The target is a DUF7674 domain-containing protein from Pseudomonadota, with the sequence: MSTNHQDDLLAELVKIFPEFRAVWEEENEDEEFRSSSLHSVYMSFLPFVAVAHPTQKQWQLLADHLSEAVASGADRENAADTCFLEHLHQVRLNKILRPLLSKAALAYVRV

The starting antibody Fv, numbered sequentially along its heavy (HC) and light (LC) chains, is: VH: EVQLVQSGAEVKKPGSSVKVSCKASGYTFTDHNMHWVRQAPGQGLEWIGYIDPYTGKTKYAQKFQGRVTLTSDKSTSTAYMELSSLRSEDTAVYYCAREKQPFYVFDVWGQGTTVTVSS VL: DIQMTQSPSSLSASVGDRVTITCRASEHIFYRLSWYQQKPGKVPKLLIYNLNIPQEGVPSRFSGSGSGTDFTLTISSLQPEDVATYYCQHARKYRSTFGQGTRLEIK

Predicted complex (target, then binder):
């Protein structure tokens, strides 16, 4: 049982992409504008991953993470959908990720 | 179609204030921050600040702190910029611009409002 | 404050030329660098965001690249309609900074 859902999500993504930690810390350095939501983690992560040049292993791990988040339901599913999956087309990642996602997660990916 | 339509040109005296409106249509007004950018004649783009129309929170560039006030009206989908203590160097075209989330860039711009400050 | 410095301030090139415009940040800014085009008498238009993603409707001859502090806008084959001033932008969650602009003309 986690008492800080944002920290858990951040740790999961940093495990796949260690360089994301520095980006997250820079973007959240202003305490006045800091958010504790799961959505804010994905909002920072999406633009980062678009320029990160992931390896094939990182793509598969990310797809597995997203598919598991959707399967978990509730807040995890809502954040993964609204702040990541439905925006994939904006960063041209929909083609790469679609074949790796579960059916449930794929349903959120827009054209 | 997403549009930002601004109020008309203004001629003002030094020391006075101006309030420019920016009416949004074609999208959910409270889902996007609204930025203000100005351009003096023959000069580049200068960021003034933004408002989050959902929360009312604002952030201003240091240069404008104390002279600018950004507000919005959810019921009319309209953002406002008020600049006080006008000087001749405030003569510029003032733009409103919609933020593209989560990239913080400006994907839709108003047509601009010319503000001329002269005695 | 992070400053964005563009080079050159202005340039002339012929139709069909490859054109490059550079933008340098005063400190490391990762990848949050974007480009705008402003044609004479028109409002600014977003061209490239998040380093290298073209906005919808932007011709394929426009591309962005770079990292850290040094960034480039490239026009692979200059067209007459590309006469404009180009601005780079560092966009953050709570602040935006524009470069001073690069004026591009056809000779």

However plausible, all structures and binding effects described here are computed, not measured.

The first step, HC P102→I, changes a CDR-H3 proline that rests against target M43, L46 and P47. The mutant is flagged in prediction as probably tighter than the starting design and becomes the reference. Isoleucine keeps target M43 and P47 and exchanges L46 for H87. Its larger, branched side chain may fill this mostly nonpolar helical surface more completely.

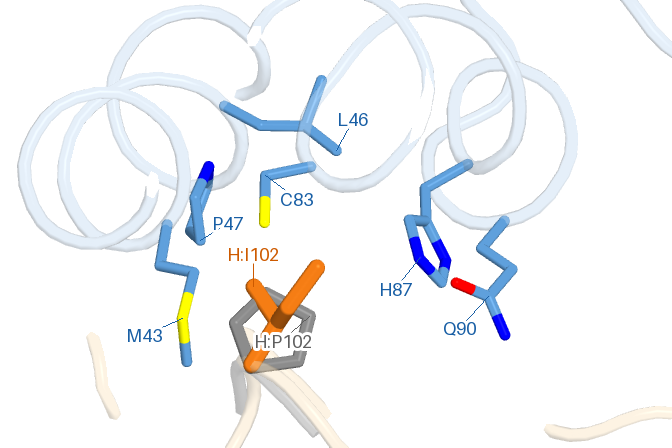
HC P102→I, with the old side chain in gray, the new in orange, and target residues including M43, L46, P47 and H87 in blue. Throughout, dashed lines are the polar contacts of just the one model drawn; the description keeps to bonds found in a majority of the models.

LC Y49→W replaces a framework tyrosine that hydrogen-bonds to the backbone of target Q90. Modelling suggests poorer binding, and the reference stands. Tryptophan lies against target Q90 and V91 but makes no hydrogen bond. The added packing apparently does not repay the loss of a well-placed polar contact.

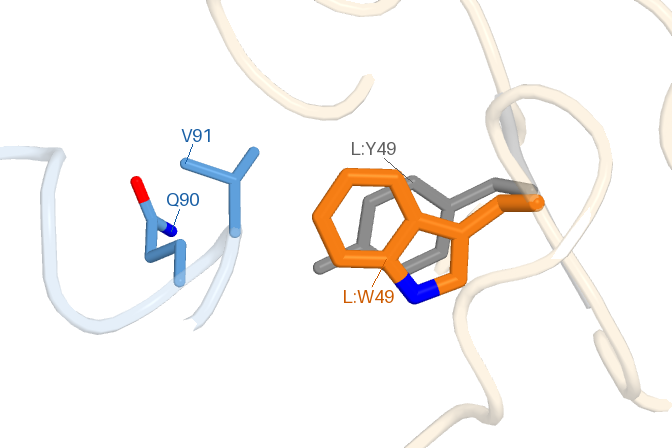
LC Y49→W beside target Q90 and V91.

The next step is HC F103→L + LC Y31→I + LC R32→I. HC F103 contacts target P47, Q90 and V91. In CDR-L1, LC Y31 sits among target V23, P47, F48 and V51 and hydrogen-bonds to the F48 backbone, while LC R32 touches target P47 and forms a salt bridge with E27. Predicted affinity falls sharply relative to the reference, which is kept. The variant cannot be placed reliably on the target. Removing two rings and a charge around target P47 is a plausible cause, but no single mutation can be blamed.

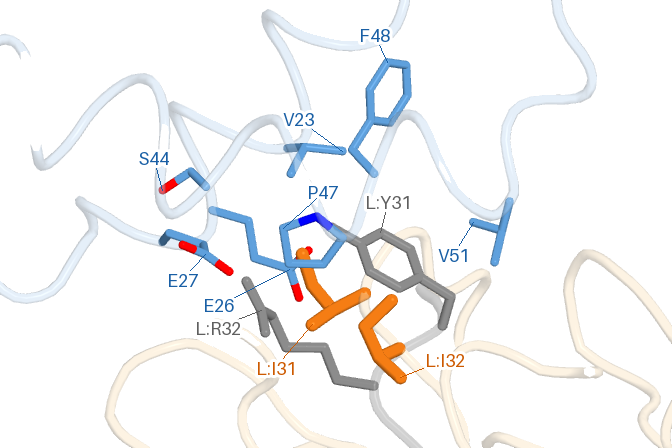
LC Y31→I + LC R32→I near target V23, E27, P47, F48 and V51.

LC L51→V shortens a CDR-L2 leucine that touches target V51. The mutation is expected to leave the strength of the complex about unchanged, and it is not carried forward. The valine makes no lasting contact, LC R32 comes off target P47, and the hydrogen bond from LC Y31 moves from the backbone of target F48 to that of S44. The leucine's contact therefore seems to contribute little.

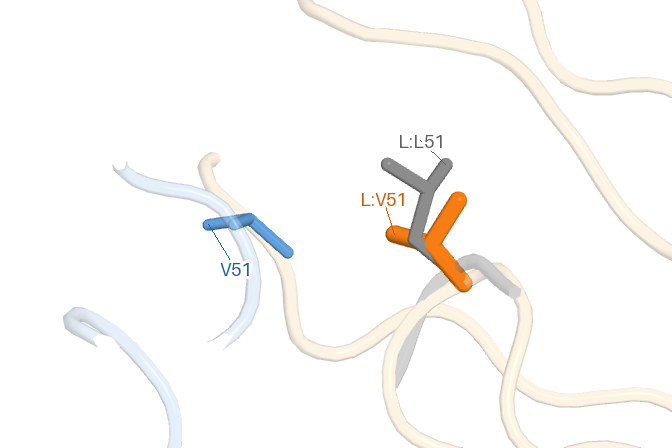
LC L51→V opposite target V51.

LC Y31→D puts an acid in place of the ring that meets target V23, P47, F48 and V51. For this variant, the interface is predicted to bind far worse, so tyrosine stays. No dependable bound arrangement emerges. Aspartate is probably too short to cover this nonpolar patch, and burying its charge there would be costly.

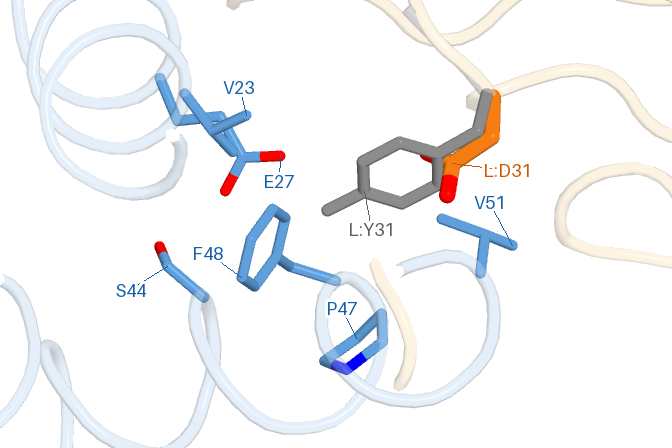
LC Y31→D, overlaid on the reference pose, with target V23, P47, F48 and V51.

LC P54→Y alters a CDR-L2 proline lying against R92 in a target loop. In this binder, the mutation greatly reduces predicted binding and is set aside. The binder's position becomes uncertain, so contacts cannot explain the loss, though a bulky aromatic ring may simply not fit here.

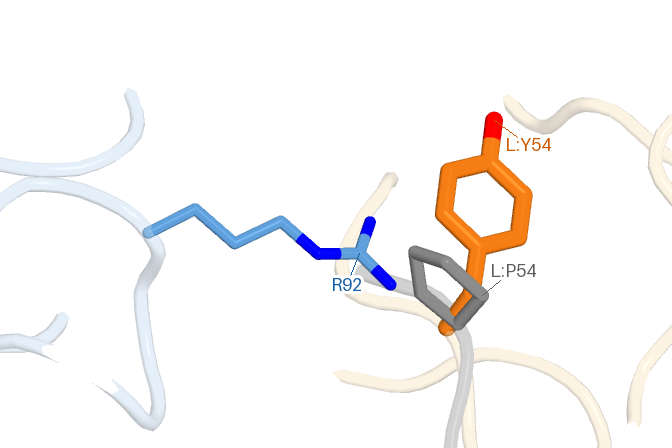
LC P54→Y next to target R92.

LC R32→T exchanges the arginine that pairs with target E27 and leans on P47. The prediction flags it as probably much looser than the reference, and arginine is retained. The model settles on no clear complex. Threonine, short and uncharged, can form no salt bridge and presumably lacks the reach that the position requires.

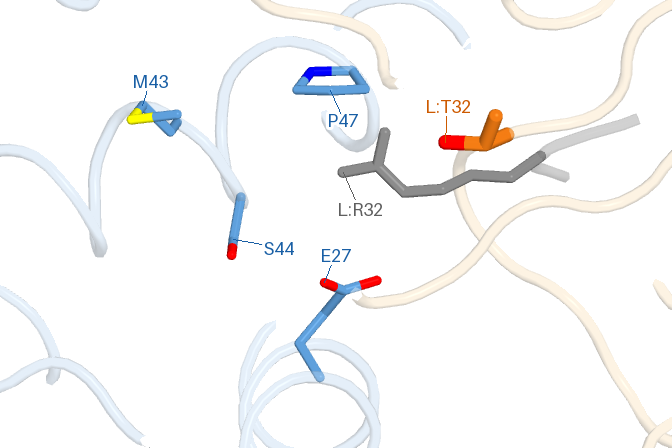
LC R32→T with target E27, M43, S44 and P47.

LC Y49→E returns to the tyrosine bonded to the backbone of target Q90. Modelling suggests much poorer binding, and the reference is unchanged. No trustworthy pose is available to inspect. A charged glutamate cannot donate a hydrogen bond as tyrosine can, and it would probably sit badly near a backbone carbonyl.

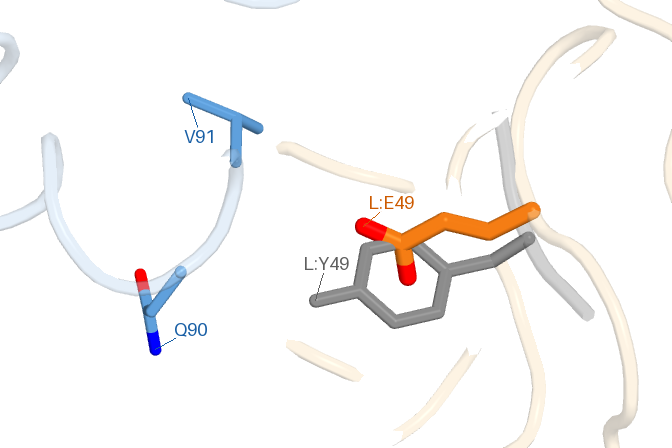
LC Y49→E beside target Q90 and V91.

HC I102→V + LC F30→R + LC Y31→K spans both chains. HC I102 touches target M43, P47 and H87, LC F30 touches target A22, V23 and E26, and LC Y31 covers the patch around target F48. Computed affinity drops far below that of the reference, and none of the mutations is kept. The binding geometry is unresolved. Lysine on the nonpolar patch is a reasonable suspect, given the aspartate result, but its effect is not isolated.

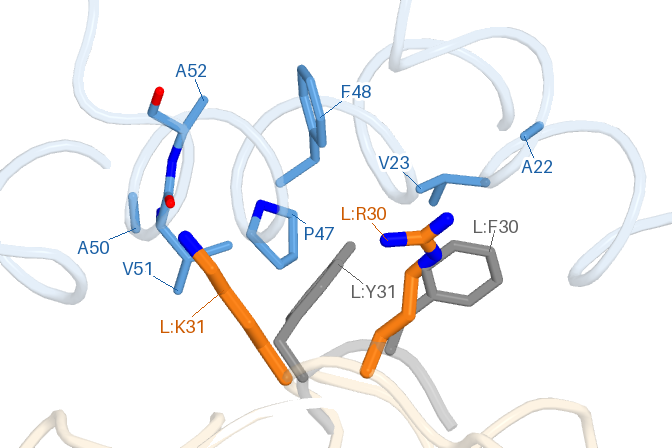
LC F30→R + LC Y31→K, overlaid on the reference pose, with target A22, V23, P47, F48 and V51.

LC Y49→D places a short acid where tyrosine bonds to the target Q90 backbone. It is expected to weaken the complex greatly and is not adopted. Aspartate holds no consistent contact, HC I102 and HC F103 leave target P47, and LC Y31 leaves target V23. Meanwhile HC Y104 gains packing and a hydrogen bond with target E27, and LC R32 gains a salt bridge with target E26. The binder appears to shift, acquiring polar contacts that do not make up for the lost nonpolar packing.

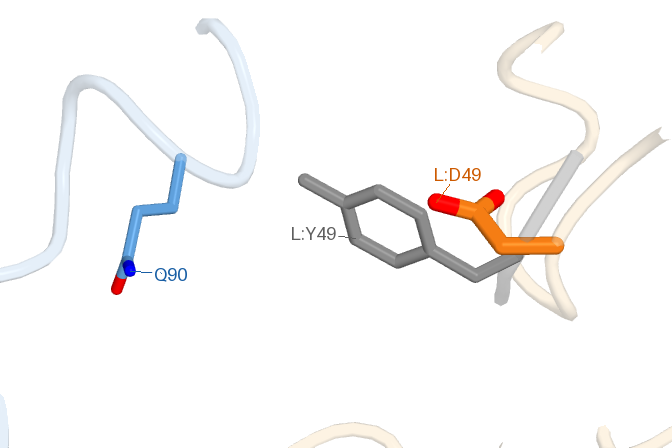
LC Y49→D with target Q90.

LC F30→R, now on its own, replaces the CDR-L1 ring that lies along target A22, V23 and E26. For this variant, the interface is predicted to bind better, and it becomes the reference, carrying HC I102 with it. Arginine still touches target V23 and forms a salt bridge with E26. LC Y31 loses target V23 and its hydrogen bond to F48, and LC L51 draws away from target V51. The charge pair probably outweighs these losses, since arginine offers both an aliphatic stem for the valine and a positive tip for the glutamate. A useful mutation can thus be hidden within an unfavorable combination.

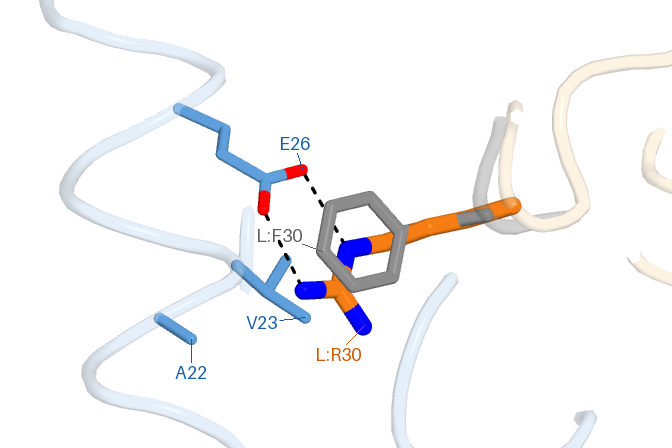
LC F30→R against target A22, V23 and E26.

LC Y31→D + LC L51→R + LC Y94→K introduces a charge into each light-chain CDR. In the reference, LC Y31 contacts target P47, F48 and V51, LC L51 only grazes target V51, and LC Y94 rests on target D30 and F33. In this binder, the combination sharply reduces predicted binding and is discarded. Its placement on the target is unclear. LC Y31→D, already damaging alone, could account for this, so little is learned about the other two.

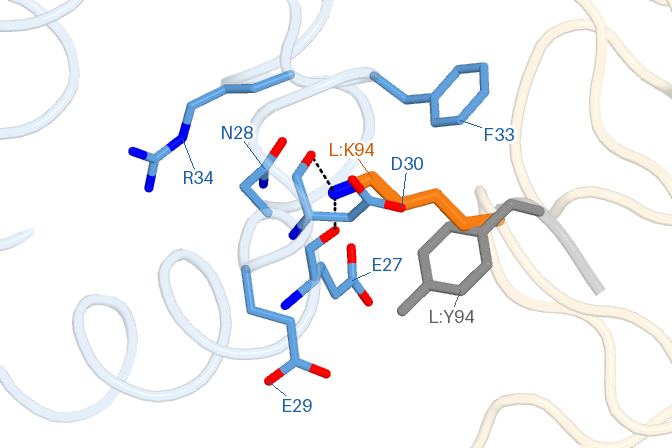
LC Y94→K near target N28, E29, D30 and F33.

LC K93→G removes the side chain of a CDR-L3 lysine that hydrogen-bonds to target N28. The mutant is flagged in prediction as probably far looser, and the lysine remains. Glycine has no persistent contact, although neighboring LC R92 gains a salt bridge with target E29. The cost may come from the missing hydrogen bond, from the flexibility glycine gives the loop, or from both.

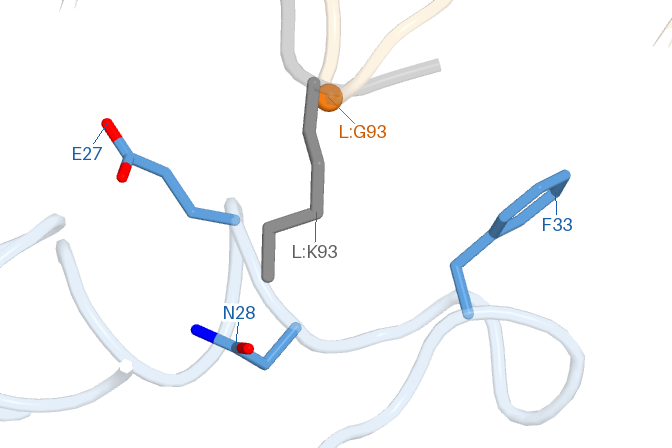
LC K93→G with target E27, N28 and F33.

LC R32→K + LC L51→V + LC P54→K changes the arginine on target E27 and P47, the leucine just within reach of target V51, and the proline on target R92. Modelling suggests much poorer binding, and the reference holds. LC K32 preserves the salt bridge but not the packing on target P47. LC V51 has no stable partner, LC K54 only brushes target R92, and HC F103 loses target Q90. Lysine may be an incomplete substitute for arginine, or LC K54 may be repelled by target R92; this step cannot separate the possibilities.

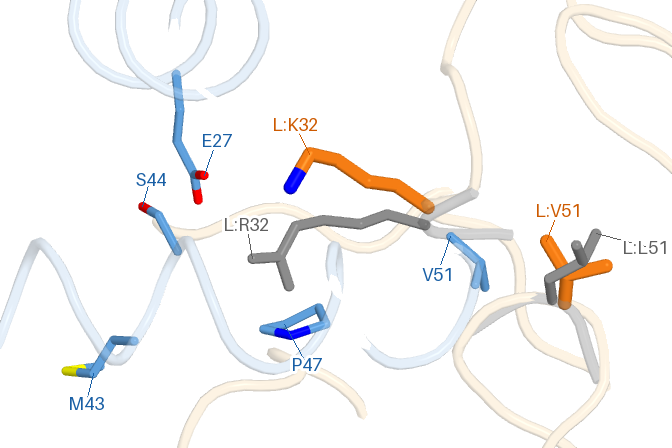
LC R32→K + LC L51→V with target E27, P47 and V51.

LC R30→Y + LC Y31→F + LC I53→L alters the arginine on target V23 and E26, the tyrosine on target P47, F48 and V51, and a CDR-L2 isoleucine on target V91. Predicted affinity roughly matches that of the reference, which is retained. LC Y30 touches target V23 and E26 without a salt bridge, LC F31 keeps the tyrosine's partners and adds target V23, and LC L53 stays on target V91. Better packing might offset the lost charge pair, or each effect might be small.

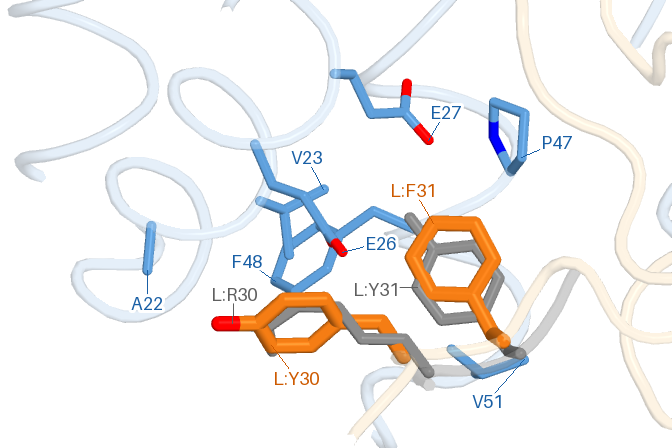
LC R30→Y + LC Y31→F among target V23, E26, P47, F48 and V51.

LC P54→L substitutes an aliphatic side chain for the proline against target R92. The complex is expected to be about as strong as before, and proline is kept. Leucine makes only glancing contact with target R92. Neither the proline ring nor close packing seems essential, which suggests that the earlier penalty arises from tyrosine's own size or shape.

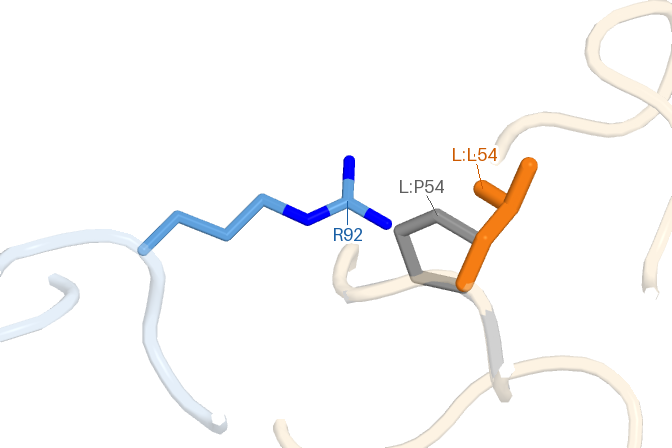
LC P54→L next to target R92.

HC Q101→P + LC Y31→F + LC I53→L changes a CDR-H3 glutamine that skims target H87, along with the tyrosine on target P47, F48 and V51 and the isoleucine on target V91. For this variant, the interface is predicted to bind better, and all three mutations enter the reference. HC P101 makes no sustained contact, LC F31 again adds target V23, and LC L53 keeps target V91. Phenylalanine may suit the nonpolar patch, and proline may stiffen the loop that presents HC I102 and HC F103. The earlier combination with the same two LC mutations lacks both this proline and LC R30, so credit cannot be assigned to any one change.

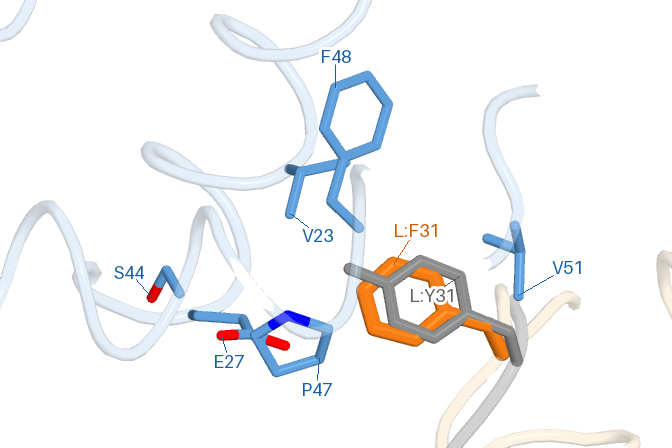
LC Y31→F with target V23, P47, F48 and V51.

The best design overall is therefore HC Q101→P + HC P102→I + LC F30→R + LC Y31→F + LC I53→L. It is predicted to bind far better than the start, with a confidently modelled interface. Its sequence is: VH: EVQLVQSGAEVKKPGSSVKVSCKASGYTFTDHNMHWVRQAPGQGLEWIGYIDPYTGKTKYAQKFQGRVTLTSDKSTSTAYMELSSLRSEDTAVYYCAREKPIFYVFDVWGQGTTVTVSS VL: DIQMTQSPSSLSASVGDRVTITCRASEHIRFRLSWYQQKPGKVPKLLIYNLNLPQEGVPSRFSGSGSGTDFTLTISSLQPEDVATYYCQHARKYRSTFGQGTRLEIK

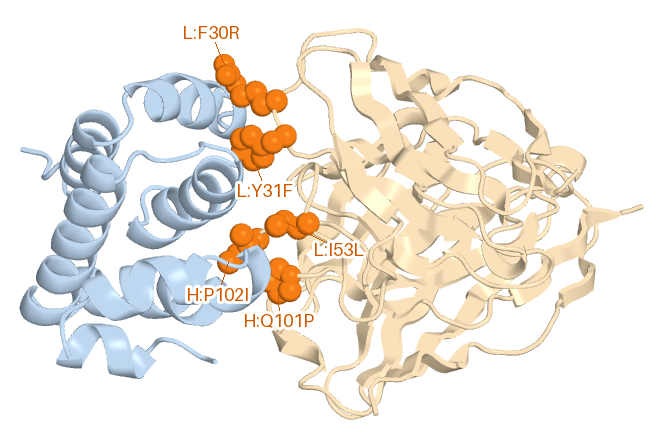
The whole final complex, with the target in pale blue, the binder in pale orange and the side chains that differ from the start as orange spheres.

For this target, the predictions favor nonpolar cover of the helical surface around P47. That means a branched aliphatic side chain at HC 102, against target M43, P47, C83 and H87, and an aromatic ring at LC 31, against target V23, P47, F48 and V51, where the tyrosine hydroxyl appears dispensable. HC F103 extends the cover to target Q90 and V91, though it is never tested alone. Beside this surface, the predictions favor arginines at LC 30 and LC 32, paired with target E26 and E27 respectively. They also favor keeping LC Y49 and LC K93, which hydrogen-bond to the target Q90 backbone and to target N28. LC N50 on target P47, and HC K57, HC K59 and LC Y94 on target F33, add contacts whose individual worth is unknown.

Valine at LC 51 and leucine at LC 54 are tolerated but bring no predicted gain. The changes to avoid are acids or tryptophan at LC 49, a charged residue in place of the ring at LC 31, shortening LC R32 or LC K93, and tyrosine at LC 54.